# Fitting a minibinder to a YbaB/EbfC family protein

How does a small protein grip a surface that offers mostly hydrocarbon? The site on this YbaB/EbfC family nucleoid-associated protein from Asanoa presented alanines, valines, leucines and other nonpolar side chains across helix and strand, with a few polar groups among them. A binder had to cover that surface while leaving the polar groups with either water or a partner.

The target sequence: MHDFIERFLETSEQHYRSDVGPERLRAAAVEFQAGLQELMNRTVTATDASGYVEATVSLGGKLVRTYVSPHALRDLTAVDLAAVCVEAIAAARASAAETFQASVGDFPSRFADLDPADLIRRSKV

The starting minibinder, 66 residues long: SLPAVILIDENGNEIRVRIVSVSDPDDPDPTVTLEDVDTGEEYVVGPEIEVRLDEDGNPTFIFHLV

Modelled complex:
């Protein structure tokens, strides 16, 4: 689990116990948002099974870059090219989801209602 | 539906095209011949392609006239 996540969880617990005030919680939330944004801007790359297309996506799932082999342009119809592009992008997005999950780890049981996808959505606002 | 293929000209105008032919990919400078679907005008470009996804996840293929 990333250090900025642990710091936010600690500050949130301290605030719940009245050990720290709202300004410290706000500062921790700003740091948490910045850390999540930096994490979600990291990228991973994958290809389709035949290696025609290479897709690079952010950990947040945004398509950052594609490379299409000139062999794909000659070998494939436009429909088949679309299919291998979708395959490569899906593979990259699956890898991004795995990398993101490994980076955030498990939350403690007292945060069992916490939805990691909801944290990502909130951090993007 | 069929994926859209777009050529962006040097002025930024979007032209709907289809891929007519591709030179030998093992050549040091492979080329792609595109044809305007409305006029039949042909363009020769490099193999570099931008892929955009629409809201439904369908790709559009974009070439740039250098």

In the starting model, the binder's Val51, Leu53, Pro59, Phe61 and Phe63, on strands 5 and 6, lay against the target. Its Val22 and several loop residues extended the interface, and its Asp26 formed a hydrogen bond with the target's His71. All structures and changes in binding described here were computed, not measured.

## 1. I49P

The loop substitution I49P was predicted to strengthen binding, and this design became the current lead. The binder's Ile49 had touched only the target's Val68, whereas proline also reached Leu73. Nearby, binder Val51 gained contact with target Cys85. Proline restricts the backbone and may have settled the loop into a better-fitting shape.

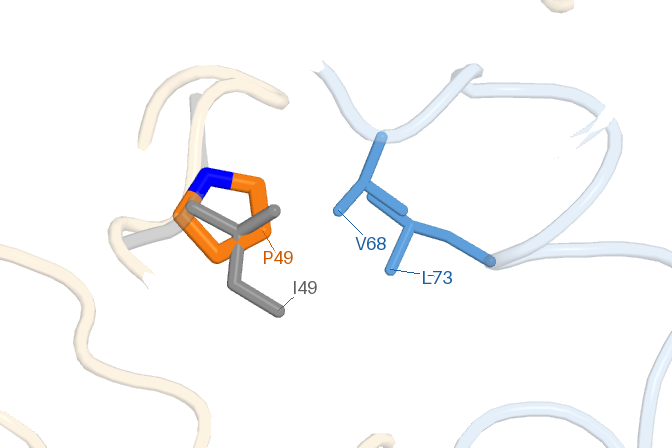
I49P, with the old side chain in gray, the new one in orange and the target's Val68 and Leu73 in blue. Dashes in these pictures mark polar contacts in a single prediction; the discussion ignores those that don't recur across predictions.

## 2. P59E

With P59E in strand 6, the design ranked far below the current lead. The binder's Pro59 had rested against Ala82, Cys85 and Val86 on a target helix, and the variant could not be placed reliably. A likely reason is the cost of stripping water from a carboxylate on a nonpolar patch.

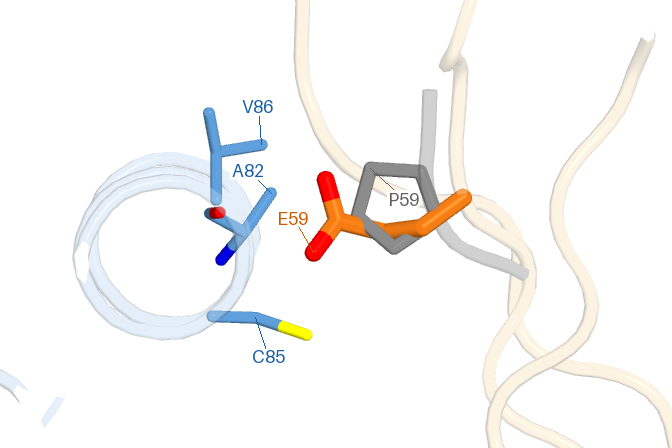
P59E laid onto the earlier design's pose, beside target Ala82, Cys85 and Val86.

## 3. D26K, L53I, F61Y and F63Y

Combining D26K, L53I, F61Y and F63Y made the modelled interface deteriorate sharply. The binder shifted, and its Tyr61 met target Val68, Leu73 and Leu81, where phenylalanine had covered Leu81, Ala82 and Cys85. Binder Tyr63 only grazed target Pro70 and Leu73, while Lys26 and Ile53 had no lasting partners. The added hydroxyls may have suited the nonpolar surface poorly, though no substitution was tested alone.

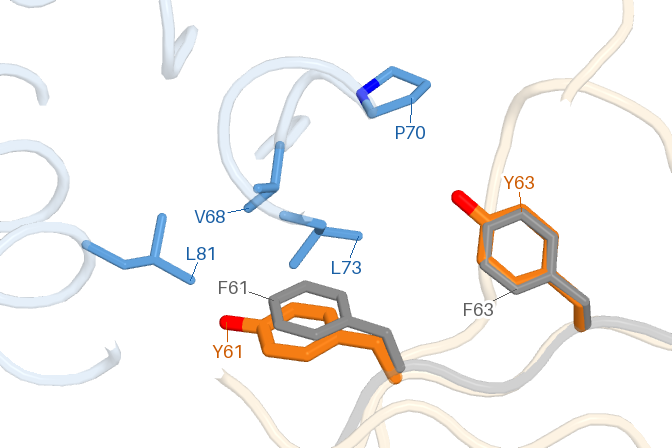
F61Y and F63Y, with the old binder laid onto the new pose, near target Val68, Pro70, Leu73 and Leu81.

## 4. V22A, P49Y, L53K and F63H

The design carrying V22A, P49Y, L53K and F63H was expected to be a much weaker binder. It gave no dependable complex. In the current lead, binder Val22, Pro49 and Phe63 all met target Leu73, and binder Leu53 met target Ile89. Smaller or more polar side chains plausibly left these hydrophobic residues poorly covered.

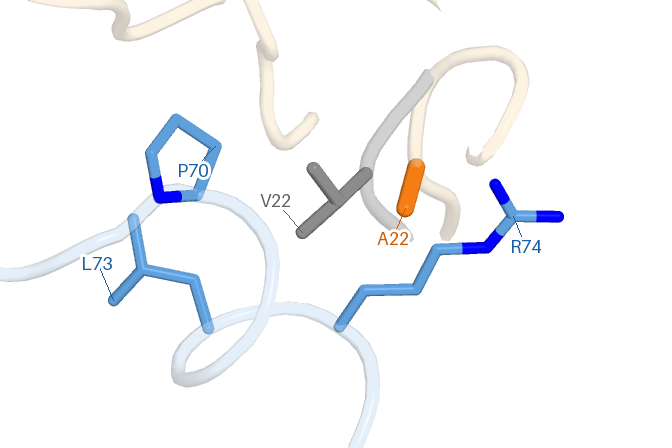
V22A laid onto the earlier design's pose, with target Pro70, Leu73 and Arg74.

## 5. I19L, V22D, D24Y and P47W

Together, I19L, V22D, D24Y and P47W scored far below the current lead. Yet the new contacts looked attractive. On strand 2, binder Asp22 formed a salt bridge with target Arg74, and binder Leu19 settled against target Leu73. In a binder loop, Trp47 spread over the region around target Pro70 and hydrogen-bonded to the backbone of Val68.

Meanwhile, the binder's Pro49 and Phe63 lost target Leu73, and its Phe61 lost target Ala82. Those losses, or a charge placed against Leu73, may have outweighed the gains, but the contacts did not clearly explain so large a drop.

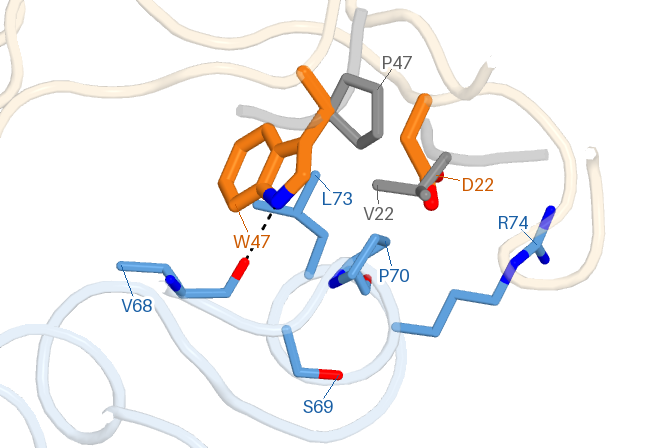
P47W and V22D with target Val68, Ser69, Pro70, Leu73 and Arg74.

## 6. E48G

The loop substitution E48G left predicted binding essentially unchanged and was not kept. The binder's Glu48 had no stable partner, and glycine merely brushed target Val68 and Leu73. Binder Val51 gained a backbone hydrogen bond to target Thr66, while binder Pro47, Val51 and Phe63 lost some packing. The effects may have cancelled.

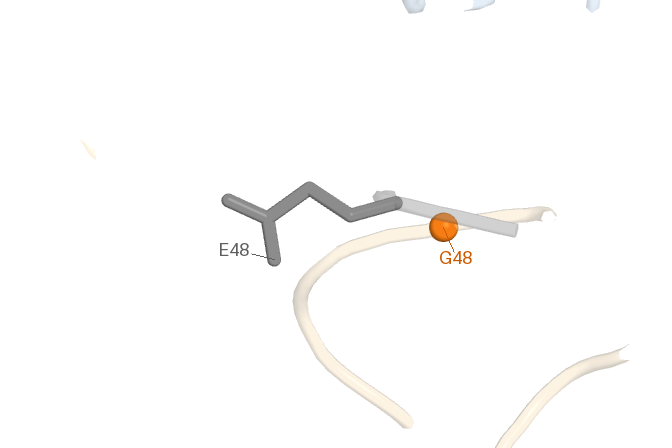
E48G, with no target residue near enough to be drawn.

## 7. E14A, V51L, L53E and P59V

The set E14A, V51L, L53E and P59V was predicted to weaken binding greatly. No trustworthy pose emerged. The binder's Glu14 had made no lasting contact, but its Val51, Leu53 and Pro59 had covered the target helix around Cys85 and Ile89. A glutamate facing Ile89 was one suspect, and the reshaped side chains at binder positions 51 and 59 were another.

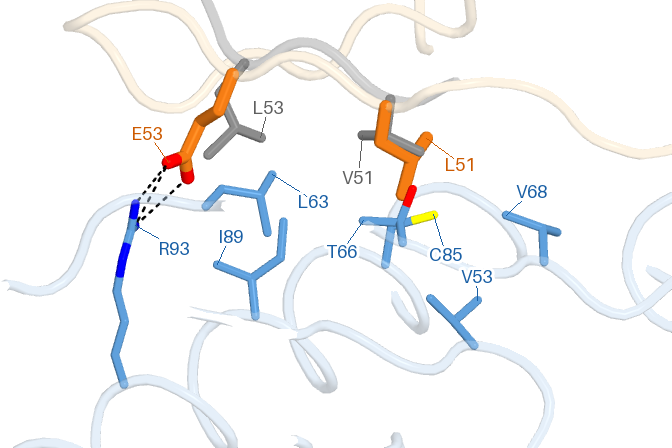
V51L and L53E among target residues including Leu63, Thr66, Cys85 and Ile89.

## 8. I19L, V22I, L53F and F61W

With I19L, V22I, L53F and F61W, the design ranked far lower. Its position on the target was uncertain, although every new side chain was hydrophobic. Binder Leu53 had fitted against target Ile89, and binder Phe61 against target Leu81, Ala82 and Cys85, so the larger replacements may have lacked room.

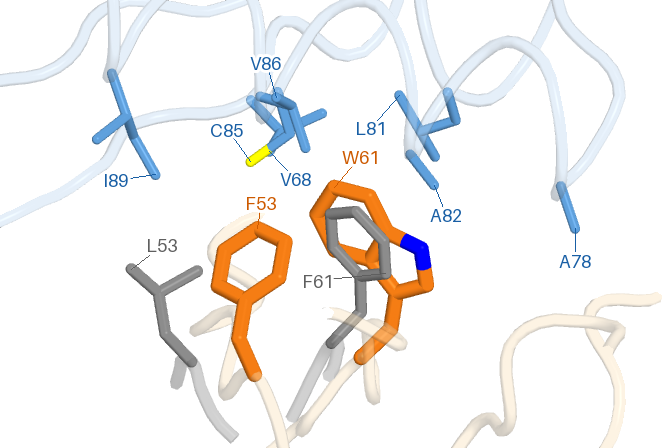
F61W and L53F near target residues including Leu81, Ala82, Cys85 and Ile89.

## 9. P3I, D24E, P49M and F61Y

Introducing P3I, D24E, P49M and F61Y gave what was expected to be a far weaker binder. It had no well-defined pose. The binder's Pro3 had lain against target Ala78, Val79 and Ala82, and its Pro49 against Val68 and Leu73, so removing both prolines may have loosened useful loops. F61Y had also appeared in design 3, but again its share could not be separated.

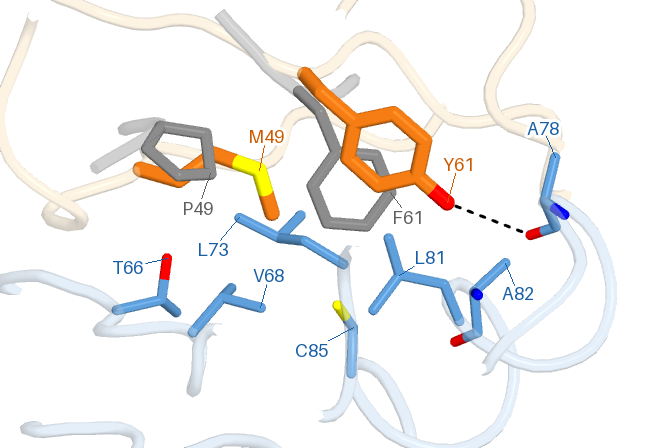
F61Y and P49M with target residues including Val68, Leu73, Leu81 and Cys85.

## 10. I19M, L53W, P59N and F63L

The combination of I19M, L53W, P59N and F63L scored far below the current lead. With no reliable complex, only the old contacts offered clues. A polar amide replaced the binder proline facing target Ala82, Cys85 and Val86, and a bulky indole replaced the leucine facing target Ile89. Either could have spoiled the fit.

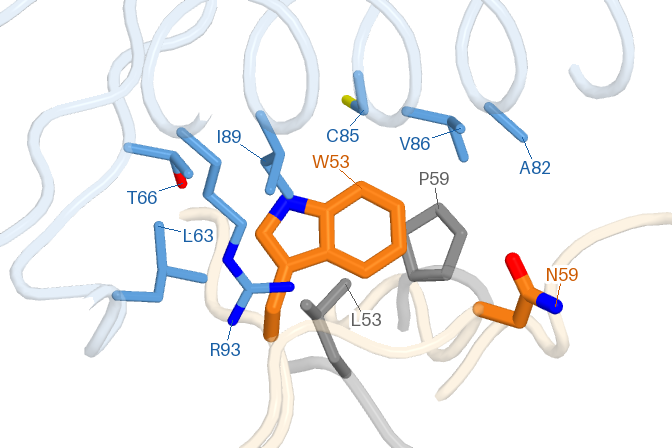
L53W and P59N beside target residues including Ala82, Cys85, Val86 and Ile89.

## 11. P25Q, P49E, G57I and F63W

After P25Q, P49E, G57I and F63W, the modelled interface deteriorated severely. The binder found no convincing placement. Its Pro25 had nestled against target Pro70, His71 and Arg74, and its Pro49 against Val68 and Leu73. Flexible polar replacements may have cost both packing and rigidity, although added bulk at binder positions 57 and 63 could also have contributed.

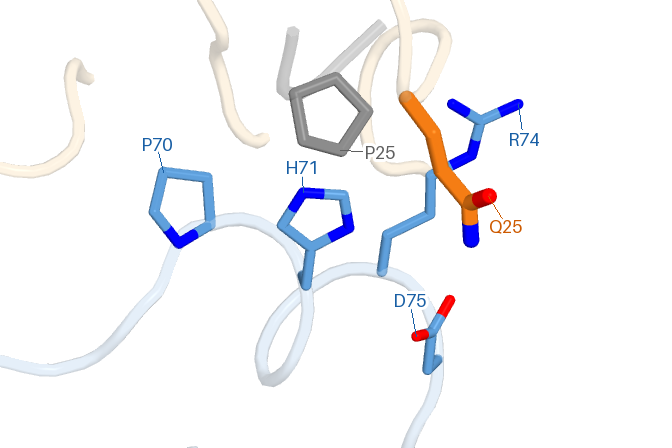
P25Q laid onto the earlier design's pose, with target Pro70, His71, Arg74 and Asp75.

## 12. N13K, P30Y, P49I and T60I

The design with N13K, P30Y, P49I and T60I ranked higher and replaced design 1 as the current lead. In a binder loop, Pro30 had only skimmed target Pro70, whereas Tyr30 lay against it. Aromatic rings often pair well with proline, making this a plausible source of the gain.

The binder's Lys13 and Ile60 made no persistent target contact, and its restored Ile49 gave up target Leu73. Binder Pro47, Val51 and Phe63 also lost contacts, so the design advanced despite less packing elsewhere.

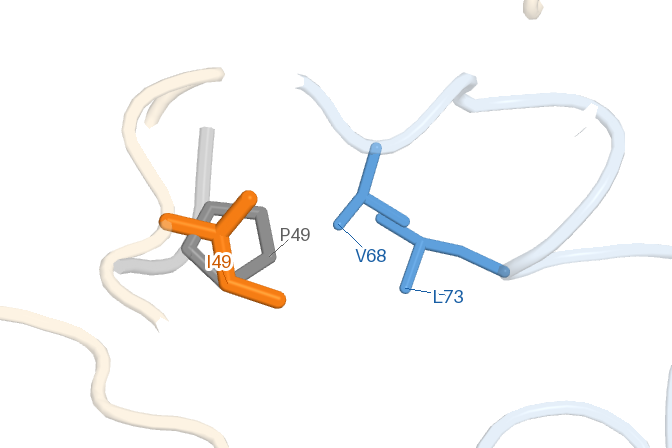
P49I beside target Val68 and Leu73.

## 13. R52I

On its own, R52I in strand 5 ranked about level with the current lead and was not retained. Neither arginine nor isoleucine engaged the target consistently, which probably explains why removing a charge mattered so little.

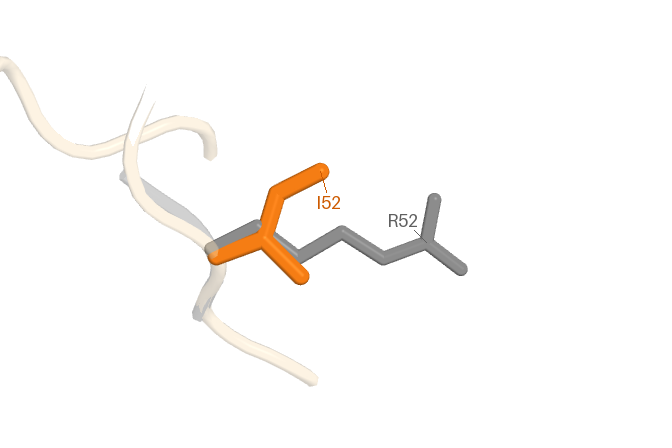
R52I, with no target residue within drawing range.

## 14. E48G, I49P, E50D and R52I

Making E48G, I49P, E50D and R52I together was predicted to strengthen binding, and all four were carried forward in the new lead. Binder Pro49 again touched target Leu73 as well as Val68. Binder Gly48 brushed the same pair, Asp50 lightly touched target Thr66, and binder Ile52 stayed uninvolved.

Proline was the likeliest contributor, since I49P had helped alone while E48G and R52I had been neutral. Those tests used other backgrounds, however, and E50D was never isolated.

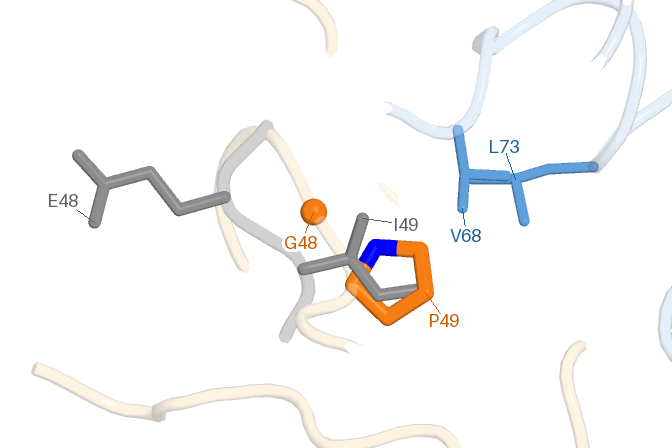
I49P and E48G with target Val68 and Leu73.

## 15. Y30P

The reversion Y30P scored far below the current lead. Unlike tyrosine, the binder's Pro30 did not hold contact with target Pro70. The pose moved, and binder Leu53 lost target Leu63. This single substitution showed that Tyr30 mattered to predicted binding in this background, perhaps by anchoring the binder's orientation.

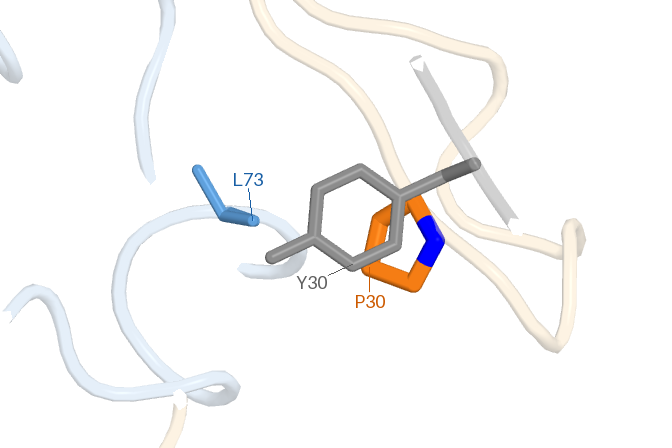
Y30P, with the old binder laid onto the new pose and target Leu73 drawn.

## 16. P59A

With P59A, the design was expected to be a weaker binder and was set aside. Binder Ala59 kept target Ala82 but no longer reached Cys85 or Val86, and binder Leu53 lost target Leu63. The penalty was milder than for glutamate in design 2, suggesting that alanine suited the nonpolar patch but covered too little of it.

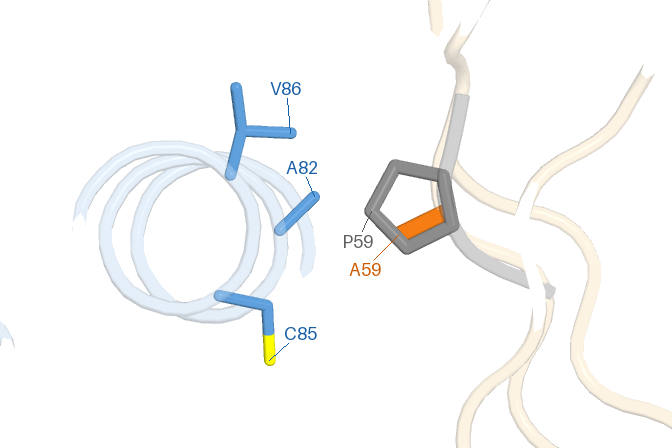
P59A beside target Ala82, Cys85 and Val86.

## What this target wants from a binder

Design 14 was the best overall and ranked far above the start. It carried N13K, P30Y, E48G, I49P, E50D, R52I and T60I.

Its sequence: SLPAVILIDENGKEIRVRIVSVSDPDDPDYTVTLEDVDTGEEYVVGPGPDVILDEDGNPIFIFHLV

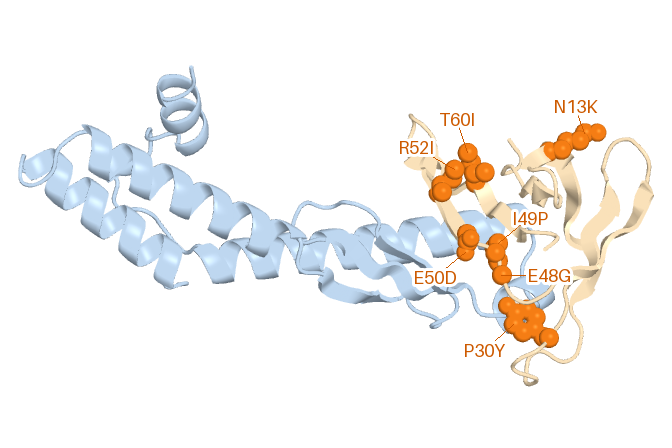
The whole final complex, with the target in pale blue, the binder in pale orange and side chains that differ from the start as orange spheres.

The predictions favored closely fitted rings at three binder positions, each supported by a single substitution: Tyr30 against target Pro70, Pro49 across target Val68 and Leu73, and Pro59 on target Ala82, Cys85 and Val86.

The remaining interface was mostly nonpolar. The binder's Pro3, Val51, Leu53 and Phe61 covered the target helix from Ala78 to Ile89. Its Val22 and Pro25 met the stretch from target Pro70 to Arg74, and its Asp26 hydrogen-bonded to target His71. These positions changed only in groups, so their individual needs were less certain.

The predictions argued against charging or shrinking binder position 59 and against returning position 30 to proline. More tentatively, they disfavored charge or aromatic bulk at 53 and anything larger or more polar than phenylalanine at 61. They favored keeping the snug nonpolar fit, even over a design that offered a new salt bridge and extra hydrogen bonds.